User: The target is fatty acid-binding protein type IV from Fasciolidae.

Target sequence: MEAFVGKWKLDSYENVDAILNMLSFTDEEKEALLSNVVLELQIPKENTVKIHSNSNLFQQELVFPINEEFQTVSADGTSLRGIVEKISDTKVTYTQKHPILRVTATSEILNKANILTINFLGKKSTFKFQKI

Starting nanobody, numbered sequentially: QVQLQESGGGLVQSGGSLRLSCAASRNIYSPLSMGWYRQAPGNQRELVASILGADIIHYVDSVKGRFTISRDIAENTVYLQMNSLNPEDTAVYYCKGHRGLFGSGIDYWGKGTQVTVSS

Structure prediction before any mutation:
Amino acid sequence: MEAFVGKWKLDSYENVDAILNMLSFTDEEKEALLSNVVLELQIPKENTVKIHSNSNLFQQELVFPINEEFQTVSADGTSLRGIVEKISDTKVTYTQKHPILRVTATSEILNKANILTINFLGKKSTFKFQKI
Amino acid sequence: QVQLQESGGGLVQSGGSLRLSCAASRNIYSPLSMGWYRQAPGNQRELVASILGADIIHYVDSVKGRFTISRDIAENTVYLQMNSLNPEDTAVYYCKGHRGLFGSGIDYWGKGTQVTVSS
Repeated sequence: MEAFVGKWKLDSYENVDAILNMLSFTDEEKEALLSNVVLELQIPKENTVKIHSNSNLFQQELVFPINEEFQTVSADGTSLRGIVEKISDTKVTYTQKHPILRVTATSEILNKANILTINFLGKKSTFKFQKI
Repeated sequence: QVQLQESGGGLVQSGGSLRLSCAASRNIYSPLSMGWYRQAPGNQRELVASILGADIIHYVDSVKGRFTISRDIAENTVYLQMNSLNPEDTAVYYCKGHRGLFGSGIDYWGKGTQVTVSS
């Protein structure tokens, strides 16, 4: 997980409208969501990750264990179980257990960039972050 | 801040219908999802129906086929059409807005409206 520690700024993205249109985002909300995006990842203790994310639309803080299910919420506000699994020192996956709103995500460090891929209801968006 | 205002509750006989409405204050950051919850005396508040965006809908099994959720994005309003009501539907019904994406977010709640179904 040490490779993920630090501050990451959104550099570019692909195919985001595929997901955002399903969520009925306005053009103004899309711009705000994708503007000034910074993620800060910390490891406050063993097997625990803290992510602070910030954009012009909103900010959020997530604290979760690695390889252990945790309580979380889906985009519709439903409380459910999620899990972040370590695949390698440079790759993790995330899954939410929602019977209808299926979500998976992958984050992978490639060539010093953090590549986030989100799959939501069969649509895929990719976000490229650079360390700052 | 989003404010929610409910209307349409009341007393109805078994087999009857009611239509609930909930208006959210309009601002640049409207809730991504809205929904209806209910709480009968002595019970926990439970989901009835939710709508994400305009048309991604979820119902609890006990209301499927009887209740219909819909949303007017332009008016920032969610509706719950309740048909074939029975006494077990008696509860305070709460409108909920949820603003956030996966992992966390902010919940906005209405003050609730009483629905009473007589036998």

All structures and effects here are computed, not measured by experiment.

Is Y29F predicted to make the binder less effective at binding the target?

Advisor: No, it is predicted to be about equally effective. In CDR1, Y29 rests against the target's L57. Phenylalanine keeps that contact and adds the target's E29 and A32, so the hydroxyl seems dispensable. The starting design remains the parent.

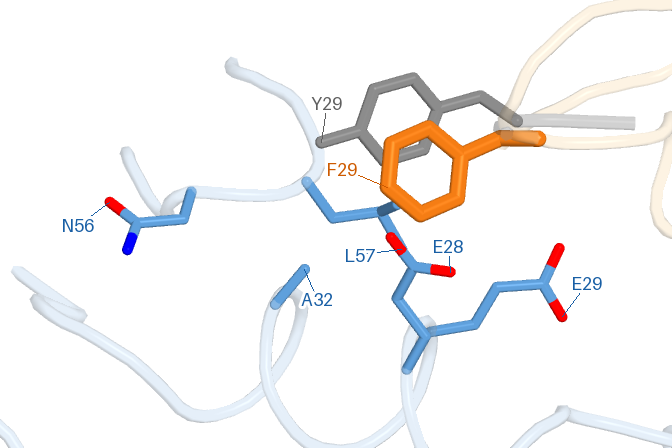
Y29F near the target's E29, A32 and L57, with the old side chain gray, the new one orange and target residues blue. These views use one predicted model apiece and draw its polar contacts as dashes; a bond that most other predictions lack is treated as absent in the text.

User: Does L52E bring about stronger predicted binding than the parent's?

Advisor: No, predicted binding weakens sharply, and the binder has no reliable placement. L52, in CDR2, sits against the target's L23, A75, D76 and L101. Glutamate probably suits this site poorly because it puts a negative charge among greasy side chains and beside an aspartate.

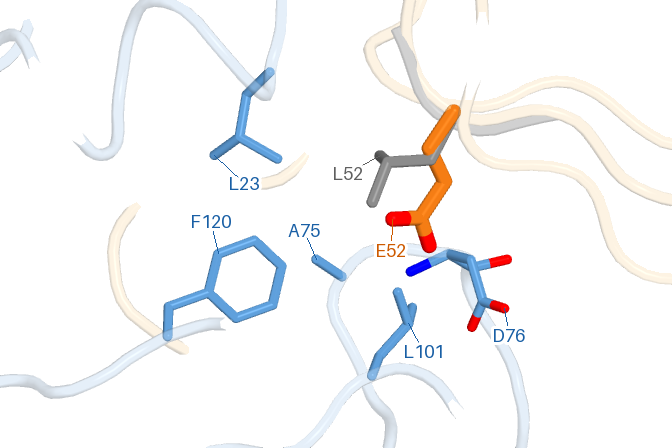
L52E laid onto the parent's pose, near the target's L23, A75, D76 and L101.

User: Is Y29F+I56L likely to make the binder stickier?

Advisor: Yes, it is predicted to be stickier, and it becomes the parent. In CDR2, I56 only grazes the target's M22, L101 and L121, whereas leucine settles against the target's L101, F120 and L121. F29 adds contacts with the target's E28, E29 and A32, and the binder's S30 gains a hydrogen bond to E29. Since Y29F alone is neutral, I56L appears to make the difference, perhaps because leucine's branching fits this hydrophobic patch better.

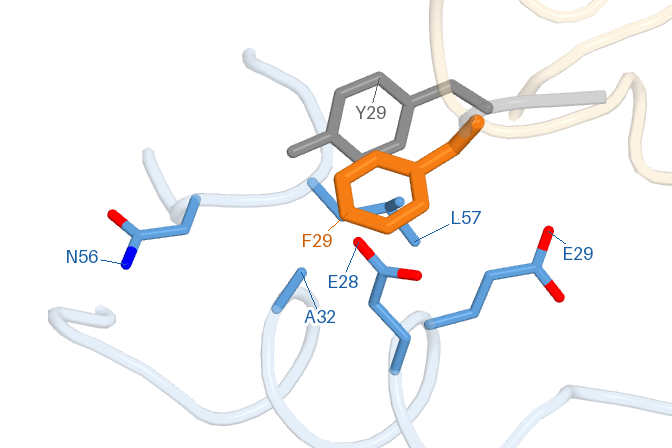
Y29F beside the target's E28, E29, A32 and L57.

User: Is predicted binding better after G103D, or not?

Advisor: It is predicted to be far worse, with no dependable pose. The backbone of G103, in CDR3, hydrogen-bonds to T72 and V73 on a target strand. Such a close approach probably leaves little room for a side chain, especially a charged one.

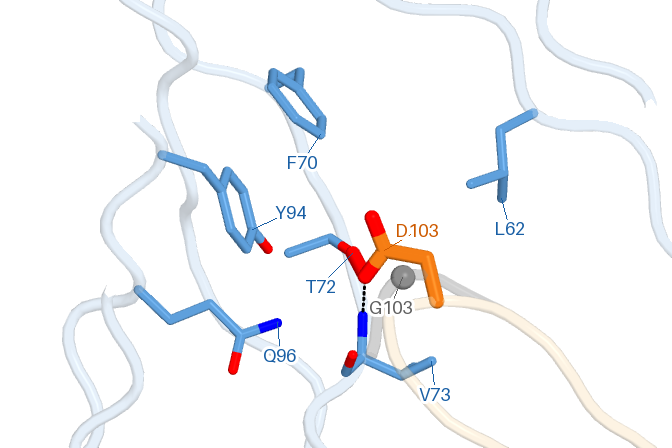
G103D near the target's L62, T72 and V73.

User: Does F29V render the binder less effective in the predictions?

Advisor: No, it is predicted to be about as effective, and the parent stays. Valine gives up the ring's contacts with the target's E28, E29, A32 and L57, and the binder's S30 loses its bond to E29. New hydrogen bonds from the binder's Y37 and S50 to the target's G77 and D76 may compensate, but the ring does not seem essential.

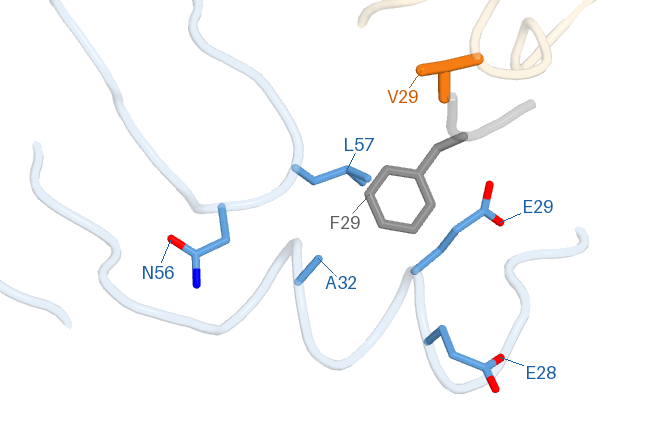
F29V near the target's E28, E29, A32 and L57.

User: Does G53L+H98Y+G103L strengthen predicted binding?

Advisor: No, predicted binding is much weaker, and the complex cannot be placed with confidence. In the parent, G53 skims the target's L23 and S24, H98 lies against its V73 and G77, and G103 bonds to its strand. All three substitutions add bulk, so crowding is plausible, though none can be singled out.

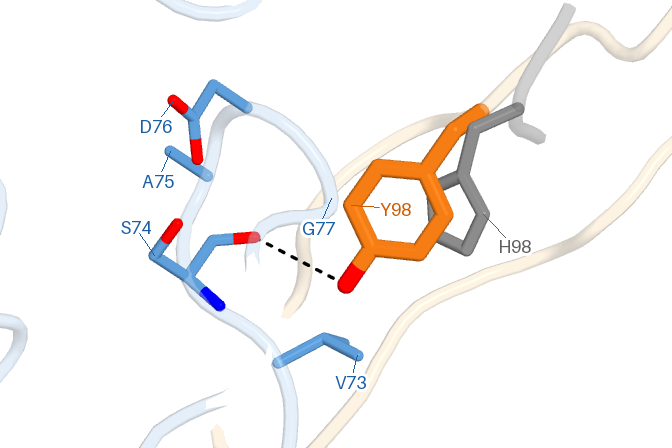
H98Y near the target's V73, D76 and G77.

User: Is S30R likely to make the binder stickier?

Advisor: Yes, it is predicted to be far stickier, and it becomes the parent. In CDR1, serine hydrogen-bonds to E29 on a target helix. Arginine forms a salt bridge with that glutamate and also reaches the backbone of the target's S24, so both its charge and its length probably help. Elsewhere, the binder's S50 gains a bond to the target's D76, and framework residue L47 meets the target's T78.

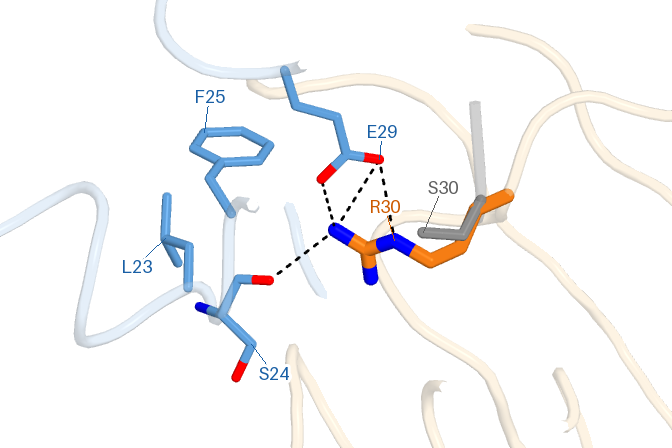
S30R beside the target's S24 and E29.

User: Is binding expected to be better after A54K+I106D?

Advisor: No, it is expected to be essentially unchanged, so neither substitution is kept. Position 54, in CDR2, bonds to the target's S24 through its backbone, which lysine does just as alanine does. Position 106, in CDR3, makes no lasting contact as either isoleucine or aspartate.

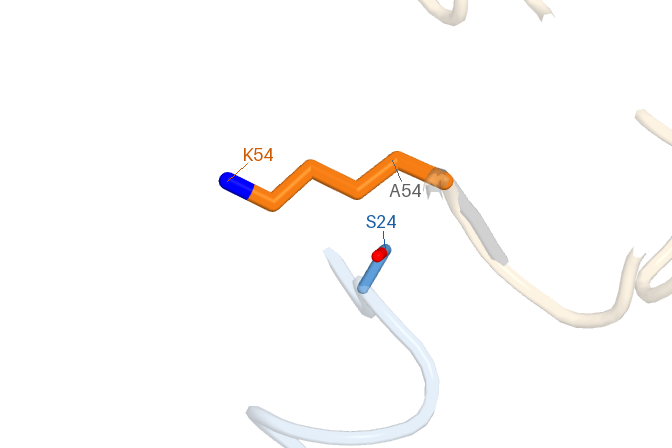
A54K beside the target's S24.

User: Is L32N+G105A predicted to leave the binder less effective?

Advisor: Yes, far less effective in the prediction. In CDR1, L32 leans on the target's F25, and asparagine trades that hydrophobic contact for a hydrogen bond to the target's L23 backbone. Position 105 only brushes the target's Q60 either way. The binder's S33 also loses its bond to the target's A75. Losing the leucine may be costly, but the two substitutions are not separated.

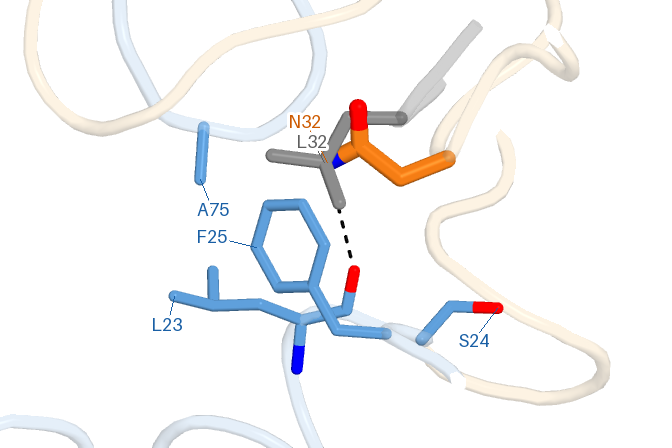
L32N near the target's L23 and F25.

User: Does G100H give stronger predicted binding than the parent's?

Advisor: No, predicted binding weakens. In CDR3, glycine hardly meets the target's F58, Q60 and A75, while histidine presses against F58 and Q60. However, the binder's L47, S50 and L56 lose contacts with the target's T78, D76 and L101, respectively. The added bulk may shift the binder at the expense of contacts elsewhere.

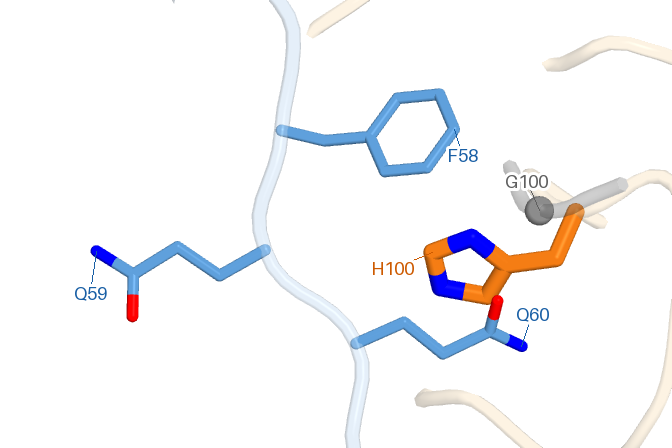
G100H beside the target's F58, Q59 and Q60.

User: Is S50N+L56R+G103S likely to make the binder stickier?

Advisor: No, it is predicted to be much less sticky. S50 bonds to the target's D76, and asparagine bonds to that residue's backbone. R56 keeps only L121 of the target patch that leucine covers, losing M22, L101 and F120. S103 touches the target's L62 but loses glycine's backbone pairing with V73. Any of these could contribute, although every variant that replaces G103 fares badly.

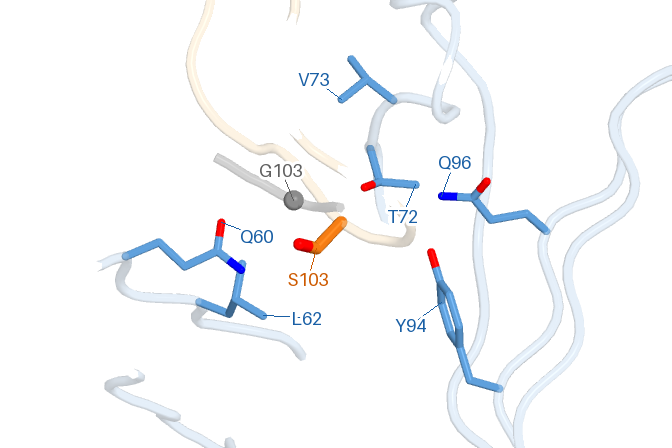
G103S near the target's L62, T72 and V73.

User: Is predicted binding better after A54K+S104D, or not?

Advisor: No, it is predicted to be about the same, and the parent stays. K54 again keeps the backbone bond to the target's S24. In CDR3, D104 loses serine's bond to the target's E61 backbone but retains its own backbone bond to the target's Q60. Both positions seem to work mainly through their backbones.

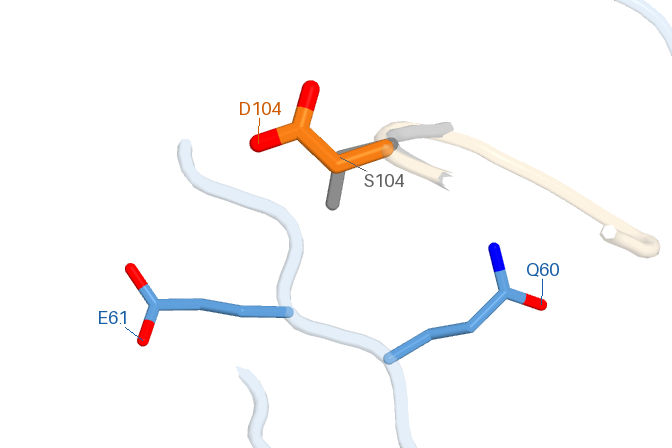
S104D beside the target's Q60 and E61.

User: Does L56W+K96G+S104M make the binder less effective, as modelled?

Advisor: Yes, it is modelled as much less effective. Despite its size, tryptophan keeps only the target's L121 from leucine's patch. Glycine removes K96's hydrogen bond to the target's G77 backbone. Methionine exchanges serine's bonds to the target's Q60 and E61 for contact with its L62 and F70. The new hydrophobic contacts apparently do not offset the losses, whose individual costs are unknown.

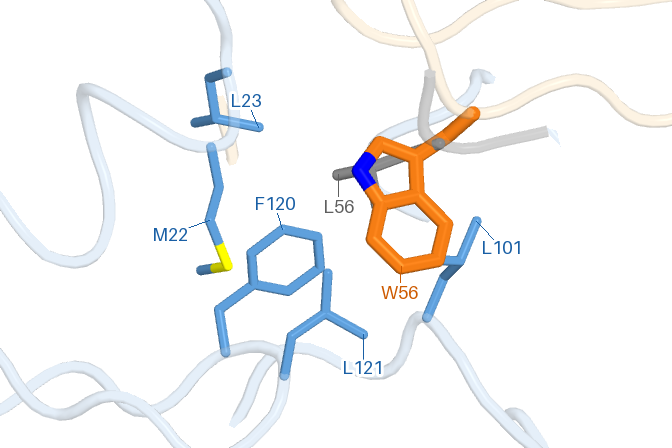
L56W near the target's M22, L101, F120 and L121.

User: Does S33H+L52D+L56R bring about stronger predicted binding?

Advisor: No, predicted binding falls steeply, and no trustworthy pose emerges. In the parent, S33 bonds to the backbone of the target's A75 and D76, while L52 and L56 cover the hydrophobic surface around the target's L101. This variant enlarges the serine and replaces both leucines with charged residues. L52D echoes L52E, but it cannot be blamed alone.

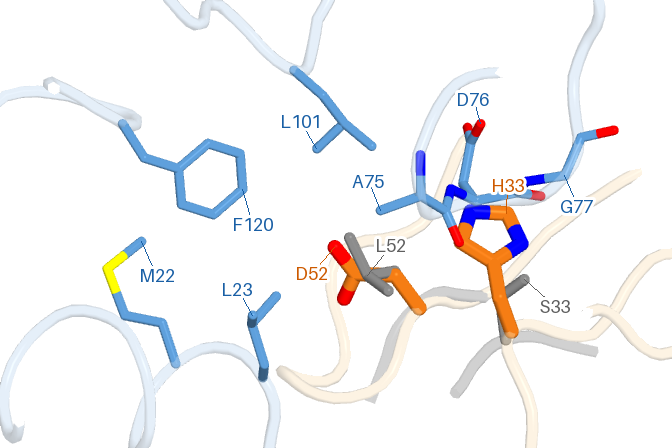
L52D and S33H laid onto the parent's pose, near the target's L23, A75, D76 and L101.

User: Is L52A+F102Q likely to make the binder stickier?

Advisor: No, it is predicted to be far less sticky. Alanine only grazes the target's L23, D76 and L101, where leucine fits snugly. In CDR3, F102 rests on the target's L62 and bonds through its backbone to Q60, whereas glutamine hydrogen-bonds to the target's V73, Y94 and Q96. These polar bonds seemingly fail to replace the hydrophobic contact lost across the two positions.

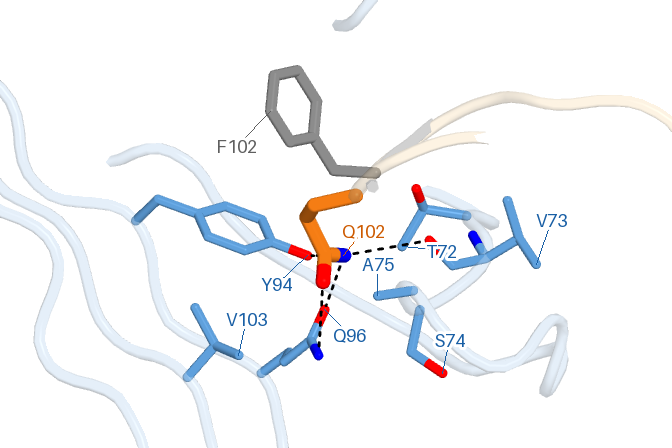
F102Q near the target's V73, Y94 and Q96.

User: Is binding expected to be better after R30G+L56I?

Advisor: No, it is expected to be far worse. Glycine loses arginine's salt bridge to the target's E29 and its bond to S24. Isoleucine keeps the target's M22 but lets go of its L101, F120 and L121. Both substitutions undo earlier gains, so both probably contribute.

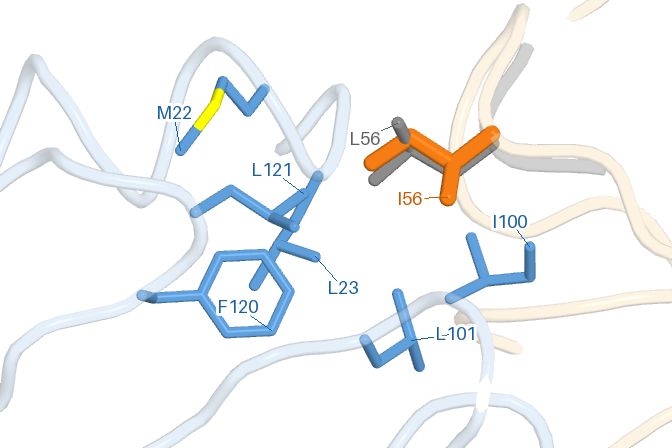
L56I near the target's M22, L101, F120 and L121.

User: Is S33N predicted to render the binder less effective?

Advisor: Yes, far less effective by prediction. In CDR1, serine bonds to the backbone of both A75 and D76 in a target loop. Asparagine holds D76 but loses A75, and the binder's S50 also loses its bond to D76. The site seems to need a small polar group, with even a modestly larger one disturbing its neighbours.

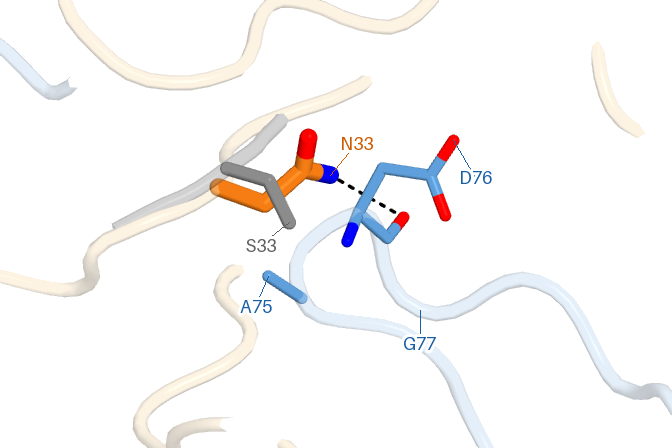
S33N beside the target's A75, D76 and G77.

User: Does A54K+F102L+S104D give stronger predicted binding than the parent's?

Advisor: Yes, stronger binding is predicted, and all three substitutions are kept. L102 retains phenylalanine's contacts with the target's Q60 and L62 and adds Y94. K54 and D104 keep their backbone bonds to the target's S24 and Q60. D104 also pairs with the target's E61 backbone, though their like charges sit close. Because A54K+S104D is neutral on the same parent, F102L appears to supply the gain, perhaps because leucine fits more easily than a rigid ring. That gain comes despite the binder's L56 losing contact with the target's L101 and L121.

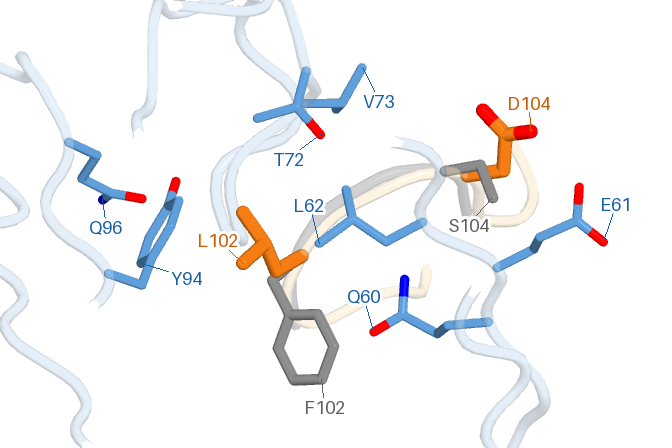
F102L and S104D near the target's Q60, E61, L62 and Y94.

User: Which design is best overall, and what does this target want from a binder?

Advisor: The best is Y29F+S30R+A54K+I56L+F102L+S104D, predicted to bind far better than the starting design, with a confidently modelled interface.

Final sequence: QVQLQESGGGLVQSGGSLRLSCAASRNIFRPLSMGWYRQAPGNQRELVASILGKDLIHYVDSVKGRFTISRDIAENTVYLQMNSLNPEDTAVYYCKGHRGLLGDGIDYWGKGTQVTVSS

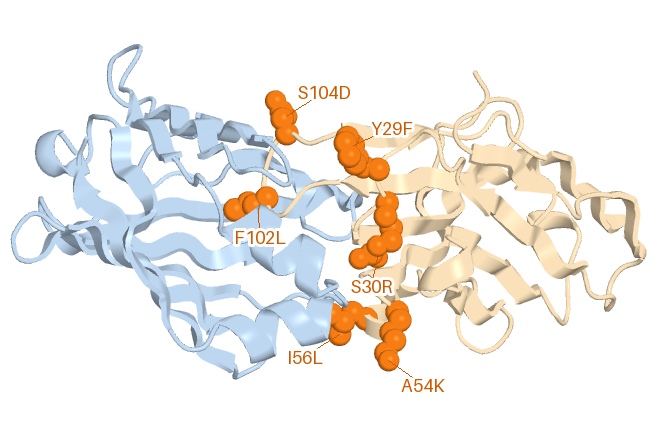
The final complex, with the target pale blue, the binder pale orange and the side chains that differ from the start as orange spheres.

The predictions favor arginine at binder position 30 to pair with the target's E29, and a small serine at 33 to grip the backbone of its A75 and D76. They favor leucine at three hydrophobic sites: position 52 against the target's L23 and L101, position 56 against its F120, and position 102 against its L62 and Y94. Glycine is preferred at binder position 100, and especially at 103, where the backbone pairs with the target's V73. The binder's L32 on the target's F25, and its K96 bonding to the target's G77, also look worth keeping, though they are changed only alongside other residues.

Binder positions 29, 54, 104 and 106 tolerate at least some change. The predictions argue against negative charge at 52 or 103, extra bulk at 33 or 100, and giving up hydrophobic contacts in exchange for new hydrogen bonds.